# Mutations in a minibinder modelled against the monooxygenase component MmoB/DmpM

The target was the monooxygenase component MmoB/DmpM from Kyrpidia tusciae, or possibly one domain of it. Its binding site combined a patch of strands with the flexible-looking start of the chain. The binder was a helical protein of 93 residues.

Target sequence: MNLKLDSGVLNGCGITMNDSEQARVIAEVMRTKPGVRVSEEPALINIDADRNLVFNMAELSEAMGSDFDVYQFQIEVTAYYGRMVVQDDQVILFANQEEAMKYYKG

Starting binder: SEMEAIRKLFEEQGAGDDFNNFAYIVKRLAKSSNKELRKYAKELAKAKTFKEAAKIKAKVLKEMEKMKNPSSSAIRLYKIIRSSYETIEFLAQ

Structure prediction before any mutation:
């Protein structure tokens, strides 16, 4: 497999978080969603998808049992790939700019 | 004290999240079994301009592209570095 020529390497979006209590809750909420992949590395939690990832703060707050906003979410993210769009009530990652434009329009 | 120069540049641009990506990349490359990638990690940590950092990241991507059967971890790191490279090239304008 060649990193440059493999189309699967060219697609996707994802985040990496340090393994924390809040990161584990985020992972458990996202693990149940179609197309979302959660994986672990030493001291790290990864969340990946082929087209987009939607992190809804109301949903995460409910799972955590406390208020959790986009600022706190961004603190959990150590690294990411794709295009991150931060809104008032959610954080979205897109695999490419064309997908992102749909959310800006509507 | 490490990466102080480049951290200040990211802060001046209001791009703290992009510095987090940058720092993560340096840390992961420094632990690579690949001698060239470890060398580039040191060069990235000492970069003083976005243009310099972009040139070094281009070399990192080319070196990683030589991998014949990269692990899933290496593939993921490559995607992170490529995404970060695009951002830094934009900031280097």
């Amino acid at each position: 497999m060649n990193l440059k020529l493999d189309s699967g390497v060219l697609n996707g979006c994802g985040i990496t978080m340090n393994d924390s209590e809040q990161a584990r809750v985020i992972a458990e909420v996202m693990r149940t969603k179609p197309g979302v992949r959660v994986s672990e590395e030493p001291a790290l939690i990864n969340i990946d998808a082929d087209r987009n990832l939607v992190f809804n703060m109301a949903e995460l707050s409910e799972a955590m049992g406390s208020d959790f906003d986009v600022y706190q979410f961004q603190i959990e993210v150590t690294a990411y790939y794709g295009r991150m769009v931060v809104q008032d009530d959610q954080v979205i990652l897109f695999a490419n700019q064309e997908e992102a434009m749909k959310y800006y329009k509507g | 004290s490490e990466m102080e120069a480049i951290r200040k540049l990211f802060e001046e641009q209001g791009a703290g999240d992009d510095f987090n990506n940058f720092a993560y990349i340096v840390k992961r490359l420094a632990k690579s079994s690949n001698k060239e990638l470890r060398k580039y990690a040191k060069e990235l940590a000492k970069a003083k301009t976005f243009k310099e950092a972009a040139k070094i990241k281009a070399k990192v991507l080319k070196e990683m592209e030589k991998m014949k059967n990269p692990s899933s971890s290496a593939i993921r790191l490559y995607k992170i570095i490529r995404s970060s490279y695009e951002t830094i090239e934009f900031l280097a304008q």

All structures and outcomes described here were predicted by computation, and none was measured in an assay.

Initially, binder helix 2 lay against target T16, E41 and T78 to Y80, while helix 5 met N46, D48 and Y81. Helix 4, the following loop and the start of helix 5 reached target M1, L3 and K4. Each candidate was made from, and compared with, the best design so far, called the incumbent.

## 1. Positions 79 and 83

The first candidate changed K to R at position 79 and S to A at position 83, both in helix 5. The calculation strongly disfavored it. Binder R79 traded lysine's hydrogen bond to the target N11 backbone for one to Y81, and lay near the like charge of target R37. Binder A83 still rested on Y81, but I80 lost target A79. Repulsion may have contributed, although neither mutation was tested alone.

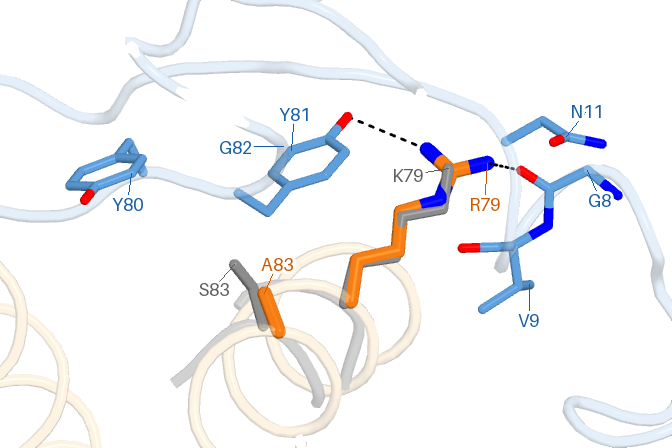
K to R at position 79 and S to A at position 83 near target N11, Y80 and Y81, with old side chains gray, new ones orange and target residues blue. Throughout, dashed lines are the polar contacts of just the one model drawn; the text goes by what most predictions agree on, which may be fewer bonds.

## 2. Positions 21 and 69

Changing N to V at position 21, in helix 2, and N to L at position 69, in the loop, was disfavored. Binder V21 lay against target A79 and Y80 but could not repeat asparagine's hydrogen bond to the Y80 backbone. Binder L69 formed a backbone hydrogen bond with target L3, and helix 5 gained contacts with target V9 and L10. The lost bond was a plausible cost, though the pairing left the cause open.

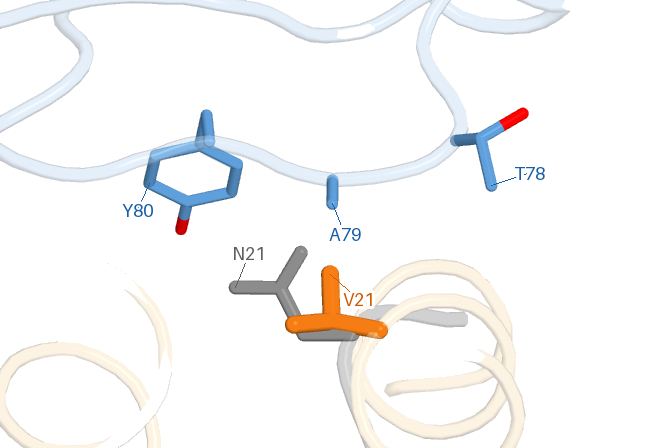
N to V at position 21, beside target T78, A79 and Y80.

## 3. Positions 68 and 82

The calculation was indifferent to K to W at position 68, in the loop, combined with R to V at position 82, in helix 5. Tryptophan only grazed target M1, as lysine had. Valine settled against target L10, which arginine had merely brushed, without evident benefit.

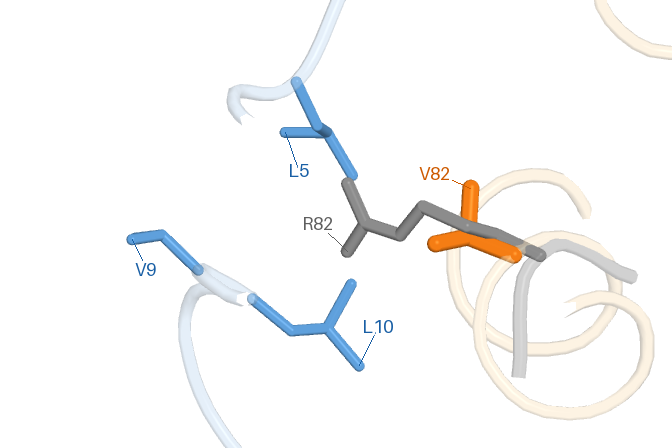
R to V at position 82, near target L5, V9 and L10.

## 4. Position 65

E to R at position 65, in helix 4, was neither favored nor disfavored. Glutamate had rested against target K4, whereas arginine formed a salt bridge with target D6. Binder P70 and I75 moved from target M1 to L5, suggesting that the target's N-terminal segment could accommodate either charge by rearranging.

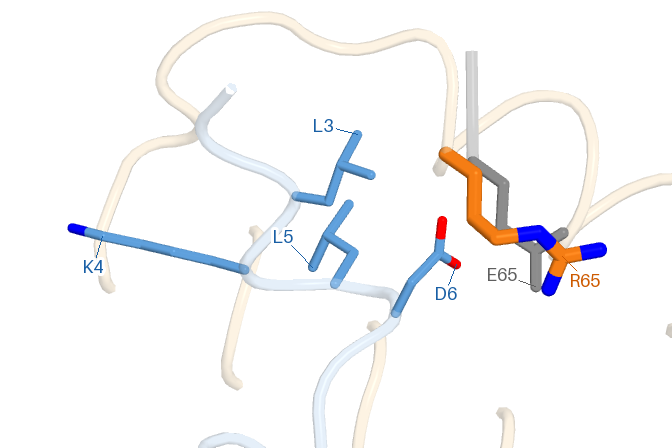
E to R at position 65, beside target L3 to D6.

## 5. Position 43

Mutating E to Q at position 43, in helix 3, left the prediction essentially unchanged. Neither side chain made lasting contact with the target, so the lost charge had no partner at the interface.

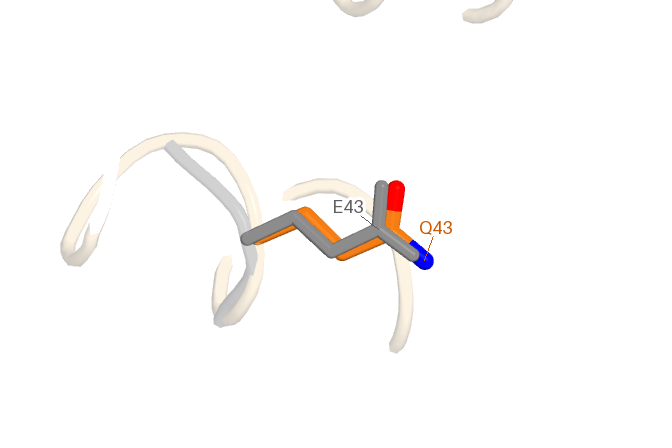
E to Q at position 43, with no target residue close enough to draw.

## 6. Position 90

F to E at position 90, late in helix 5, was favored by the calculation and became the incumbent. Phenylalanine had no stable target contact, while glutamate formed a salt bridge with target R83. The gain could have come from this charge pairing, from removing an unused aromatic ring, or from both.

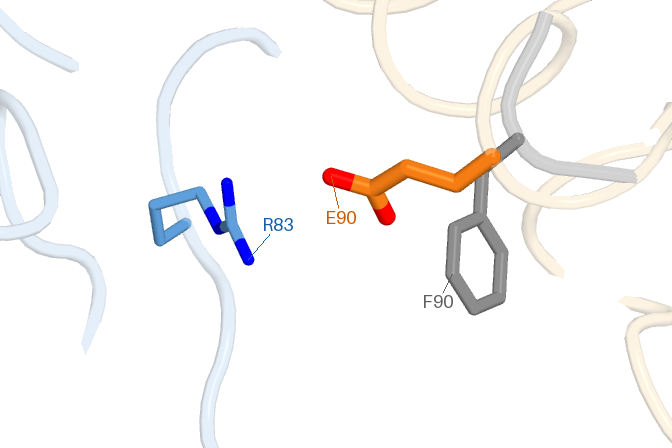
F to E at position 90, beside target R83.

## 7. Position 83

With S to T at position 83, the calculation showed no preference. Threonine kept serine's contact with target Y81 and its hydrogen bond to the G82 backbone, consistent with their shared hydroxyl, and also reached Y80. Helix 5 gained contacts with target V9 and L10, while binder D17 lost its hydrogen bond to target Q74.

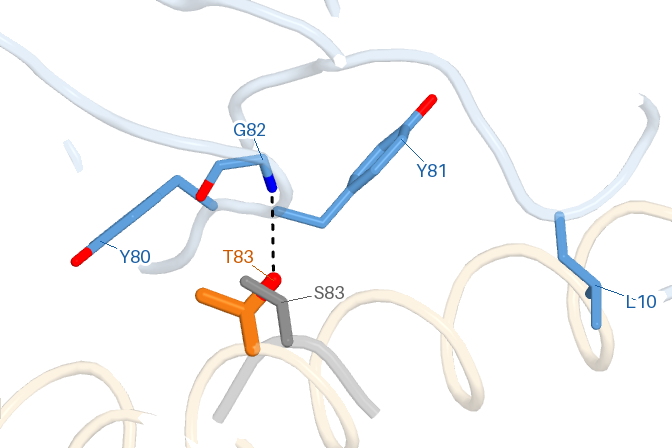
S to T at position 83, near target L10, Y80, Y81 and G82.

## 8. Position 82

R to P at position 82 was heavily disfavored. Arginine had only skimmed target G8 and N11, yet the proline candidate could not be placed on the target with confidence. Proline lacks the backbone NH that a helix needs, so it probably distorted helix 5, which carried much of the interface.

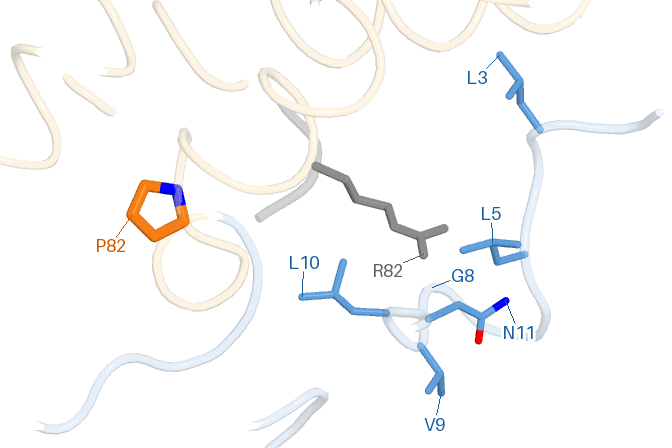
R to P at position 82, laid onto the earlier design's pose near target G8 to N11.

## 9. Position 21

The calculation favored N to T at position 21, and this candidate replaced the incumbent. Threonine retained the contact with target A79 and the hydrogen bond to the Y80 backbone, but no longer packed against Y80. Binder K79 gained target L10. These contacts did not fully explain the gain. Threonine may have combined a compact fit with the hydrogen bond that the similarly shaped valine lacked.

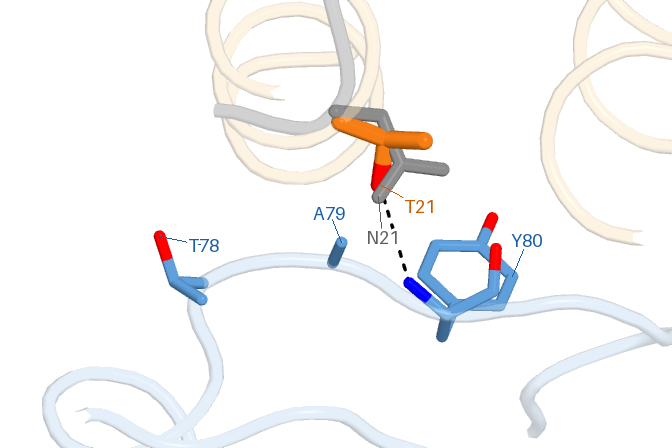
N to T at position 21, beside target T78, A79 and Y80.

## 10. Position 20

N to T at position 20, in helix 2, made no appreciable difference. Asparagine had lightly touched target V77 and T78, and threonine sat more firmly on T78. Binder S73 also gained a hydrogen bond to target E41, but these additions brought no computed advantage.

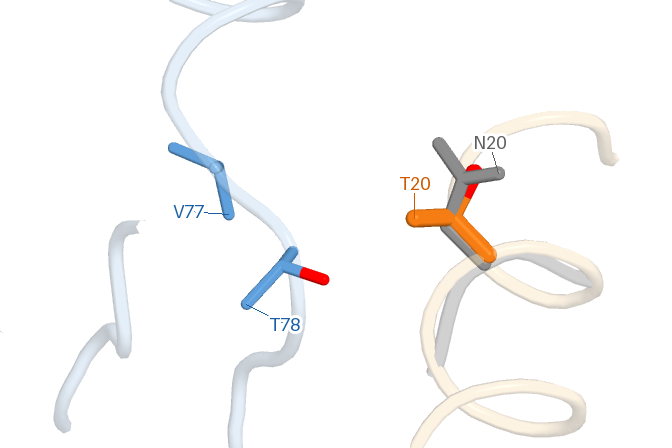
N to T at position 20, beside target V77 and T78.

## 11. Positions 24 and 75

A candidate pairing Y to E at position 24, in helix 2, with I to L at position 75, in helix 5, was disfavored. Tyrosine had covered target T16, T78 and A79, of which glutamate reached only A79. Leucine kept target L3 but lost M1. Putting a charge in place of a ring on this uncharged surface was a likely penalty, though not an isolated one.

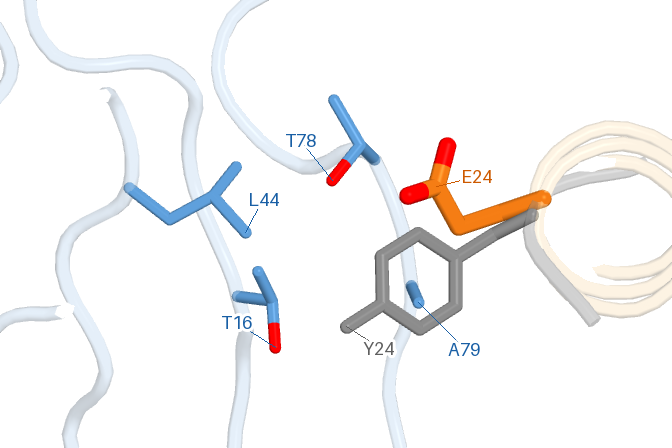
Y to E at position 24, near target T16, L44, T78 and A79.

## 12. Position 82

The calculation rated R to K at position 82 level with the incumbent. Lysine kept the charge but gave up arginine's faint contacts with target S7, L10 and N11, which apparently mattered little. Elsewhere, binder D18 came against target Y80.

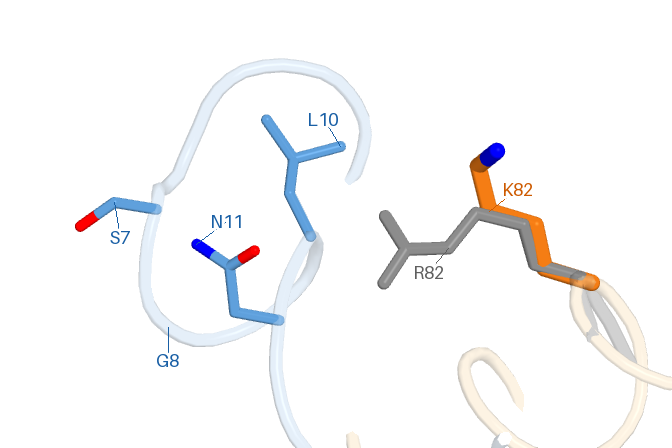
R to K at position 82, near target S7, G8, L10 and N11.

## 13. Positions 17 and 24

Together, D to V at position 17 and Y to F at position 24, both in helix 2, were favored and carried forward. Aspartate had hydrogen-bonded to target Q74, whereas valine nestled among target Q74, V77, Y80 and M84, a largely nonpolar patch. Phenylalanine preserved tyrosine's contacts with target T16, T78 and A79. Binder D18 gained target Y80, and binder N20 gained T78 and a hydrogen bond to the V77 backbone. The contacts pointed toward valine, but the credit belonged to the pair.

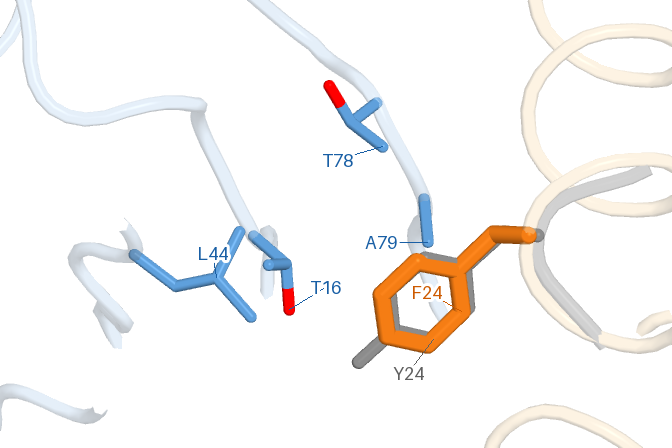
Y to F at position 24, near target T16, L44, T78 and A79.

## 14. Positions 75 and 90

I to L at position 75 with E to I at position 90 was neither favored nor disfavored. Leucine kept target L3 and exchanged M1 for V9, while isoleucine lost the salt bridge to target R83. Either leucine compensated, or the bridge mattered less than the removal of phenylalanine had. Leucine's acceptance here also cast more suspicion on binder E24 in candidate 11.

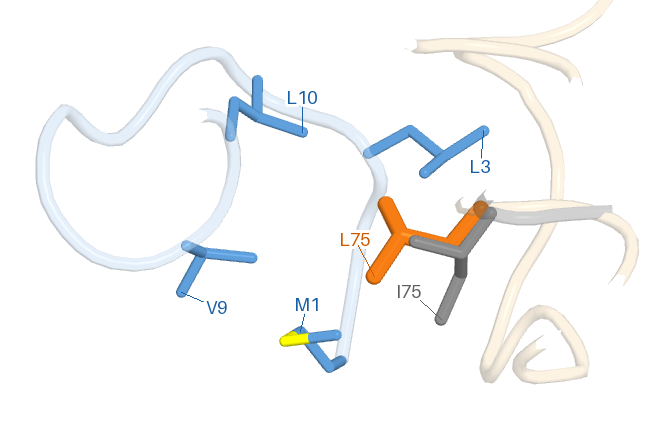
I to L at position 75, near target M1, L3, V9 and L10.

## 15. Position 65

E to P at position 65 produced no clear change. Proline met target L5 instead of K4. Binder I75 likewise shifted to L5 from M1 and L3, and P70 lost L3. Proline was perhaps tolerated because it fell near the end of helix 4, beside an adaptable part of the target.

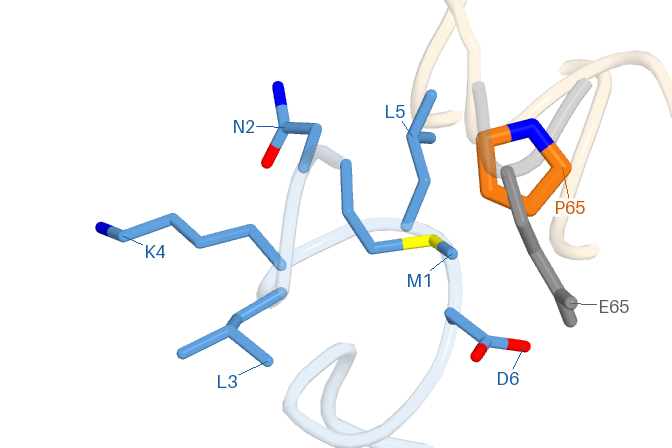
E to P at position 65, beside target M1 to D6.

## 16. Position 20

The calculation did not distinguish N to H at position 20 from the incumbent. Histidine reproduced asparagine's hydrogen bond to the target V77 backbone and its contact with T78. Binder F24 lost T78 and binder N69 lost a hydrogen bond to the target M1 backbone, at no apparent cost.

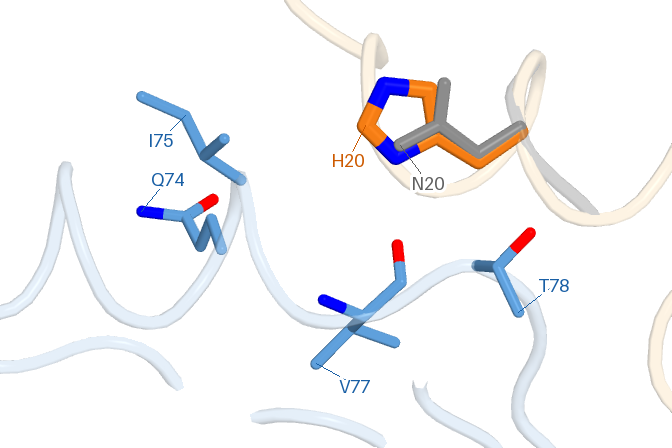
N to H at position 20, near target Q74, V77 and T78.

## 17. Position 82

R to A at position 82 also came out even. In this incumbent, arginine hydrogen-bonded to the target L10 backbone, while alanine made no persistent contact. The position seemed to require helix compatibility more than any particular interaction.

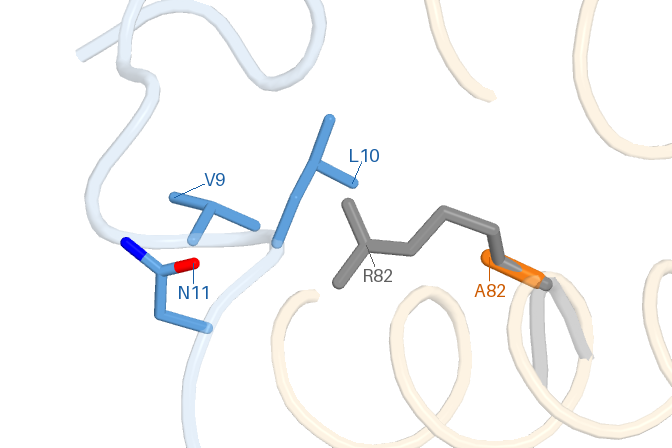
R to A at position 82, near target V9, L10 and N11.

## 18. Position 64

For M to F at position 64, in helix 4, the calculation leaned neither way. Phenylalanine lay against target L3, which methionine had scarcely reached, but the added nonpolar contact yielded no advantage.

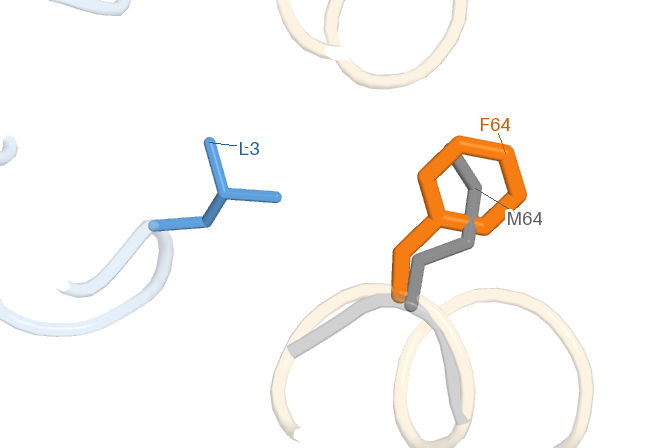
M to F at position 64, beside target L3.

## The resulting design and the needs of the site

Candidate 13 was the best design overall. It carried D to V at position 17, N to T at position 21, Y to F at position 24 and F to E at position 90. The calculation strongly favored it over the start and modelled its interface with confidence.

Final binder: SEMEAIRKLFEEQGAGVDFNTFAFIVKRLAKSSNKELRKYAKELAKAKTFKEAAKIKAKVLKEMEKMKNPSSSAIRLYKIIRSSYETIEELAQ

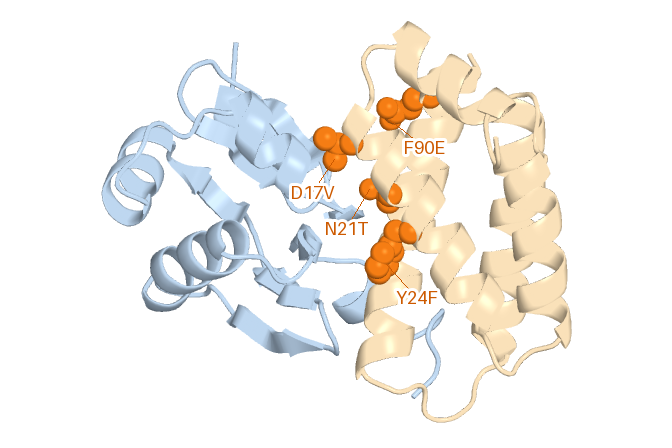
The final complex, with the target pale blue, the binder pale orange and side chains differing from the start as orange spheres.

The predictions favored a close fit of helix 2 to target V77 through Y80. This meant a small nonpolar residue at binder position 17, a compact hydrogen-bonding threonine at 21 and an aromatic ring at 24, although the preferences at 17 and 24 rested on paired mutations.

In helix 5, the favored design kept K79 and I80 against target Y81, with a small hydroxyl side chain at 83. Glutamate at 90 was preferred to phenylalanine, though its salt bridge was not shown to be essential. Binder R76, bonded to target I15, T16, N46 and D48, and binder R28, paired with target E41, appeared to be anchors but were never mutated. Binder positions 20, 64 and 65 accepted substitutions, and extra contact with the target's N-terminal segment earned little.

The predictions argued most clearly against proline at 82, within helix 5. Less certainly, since each had a companion mutation, they argued against arginine at 79 near target R37, a negative charge at 24, and the loss of hydrogen-bonding side chains at 21 and 83.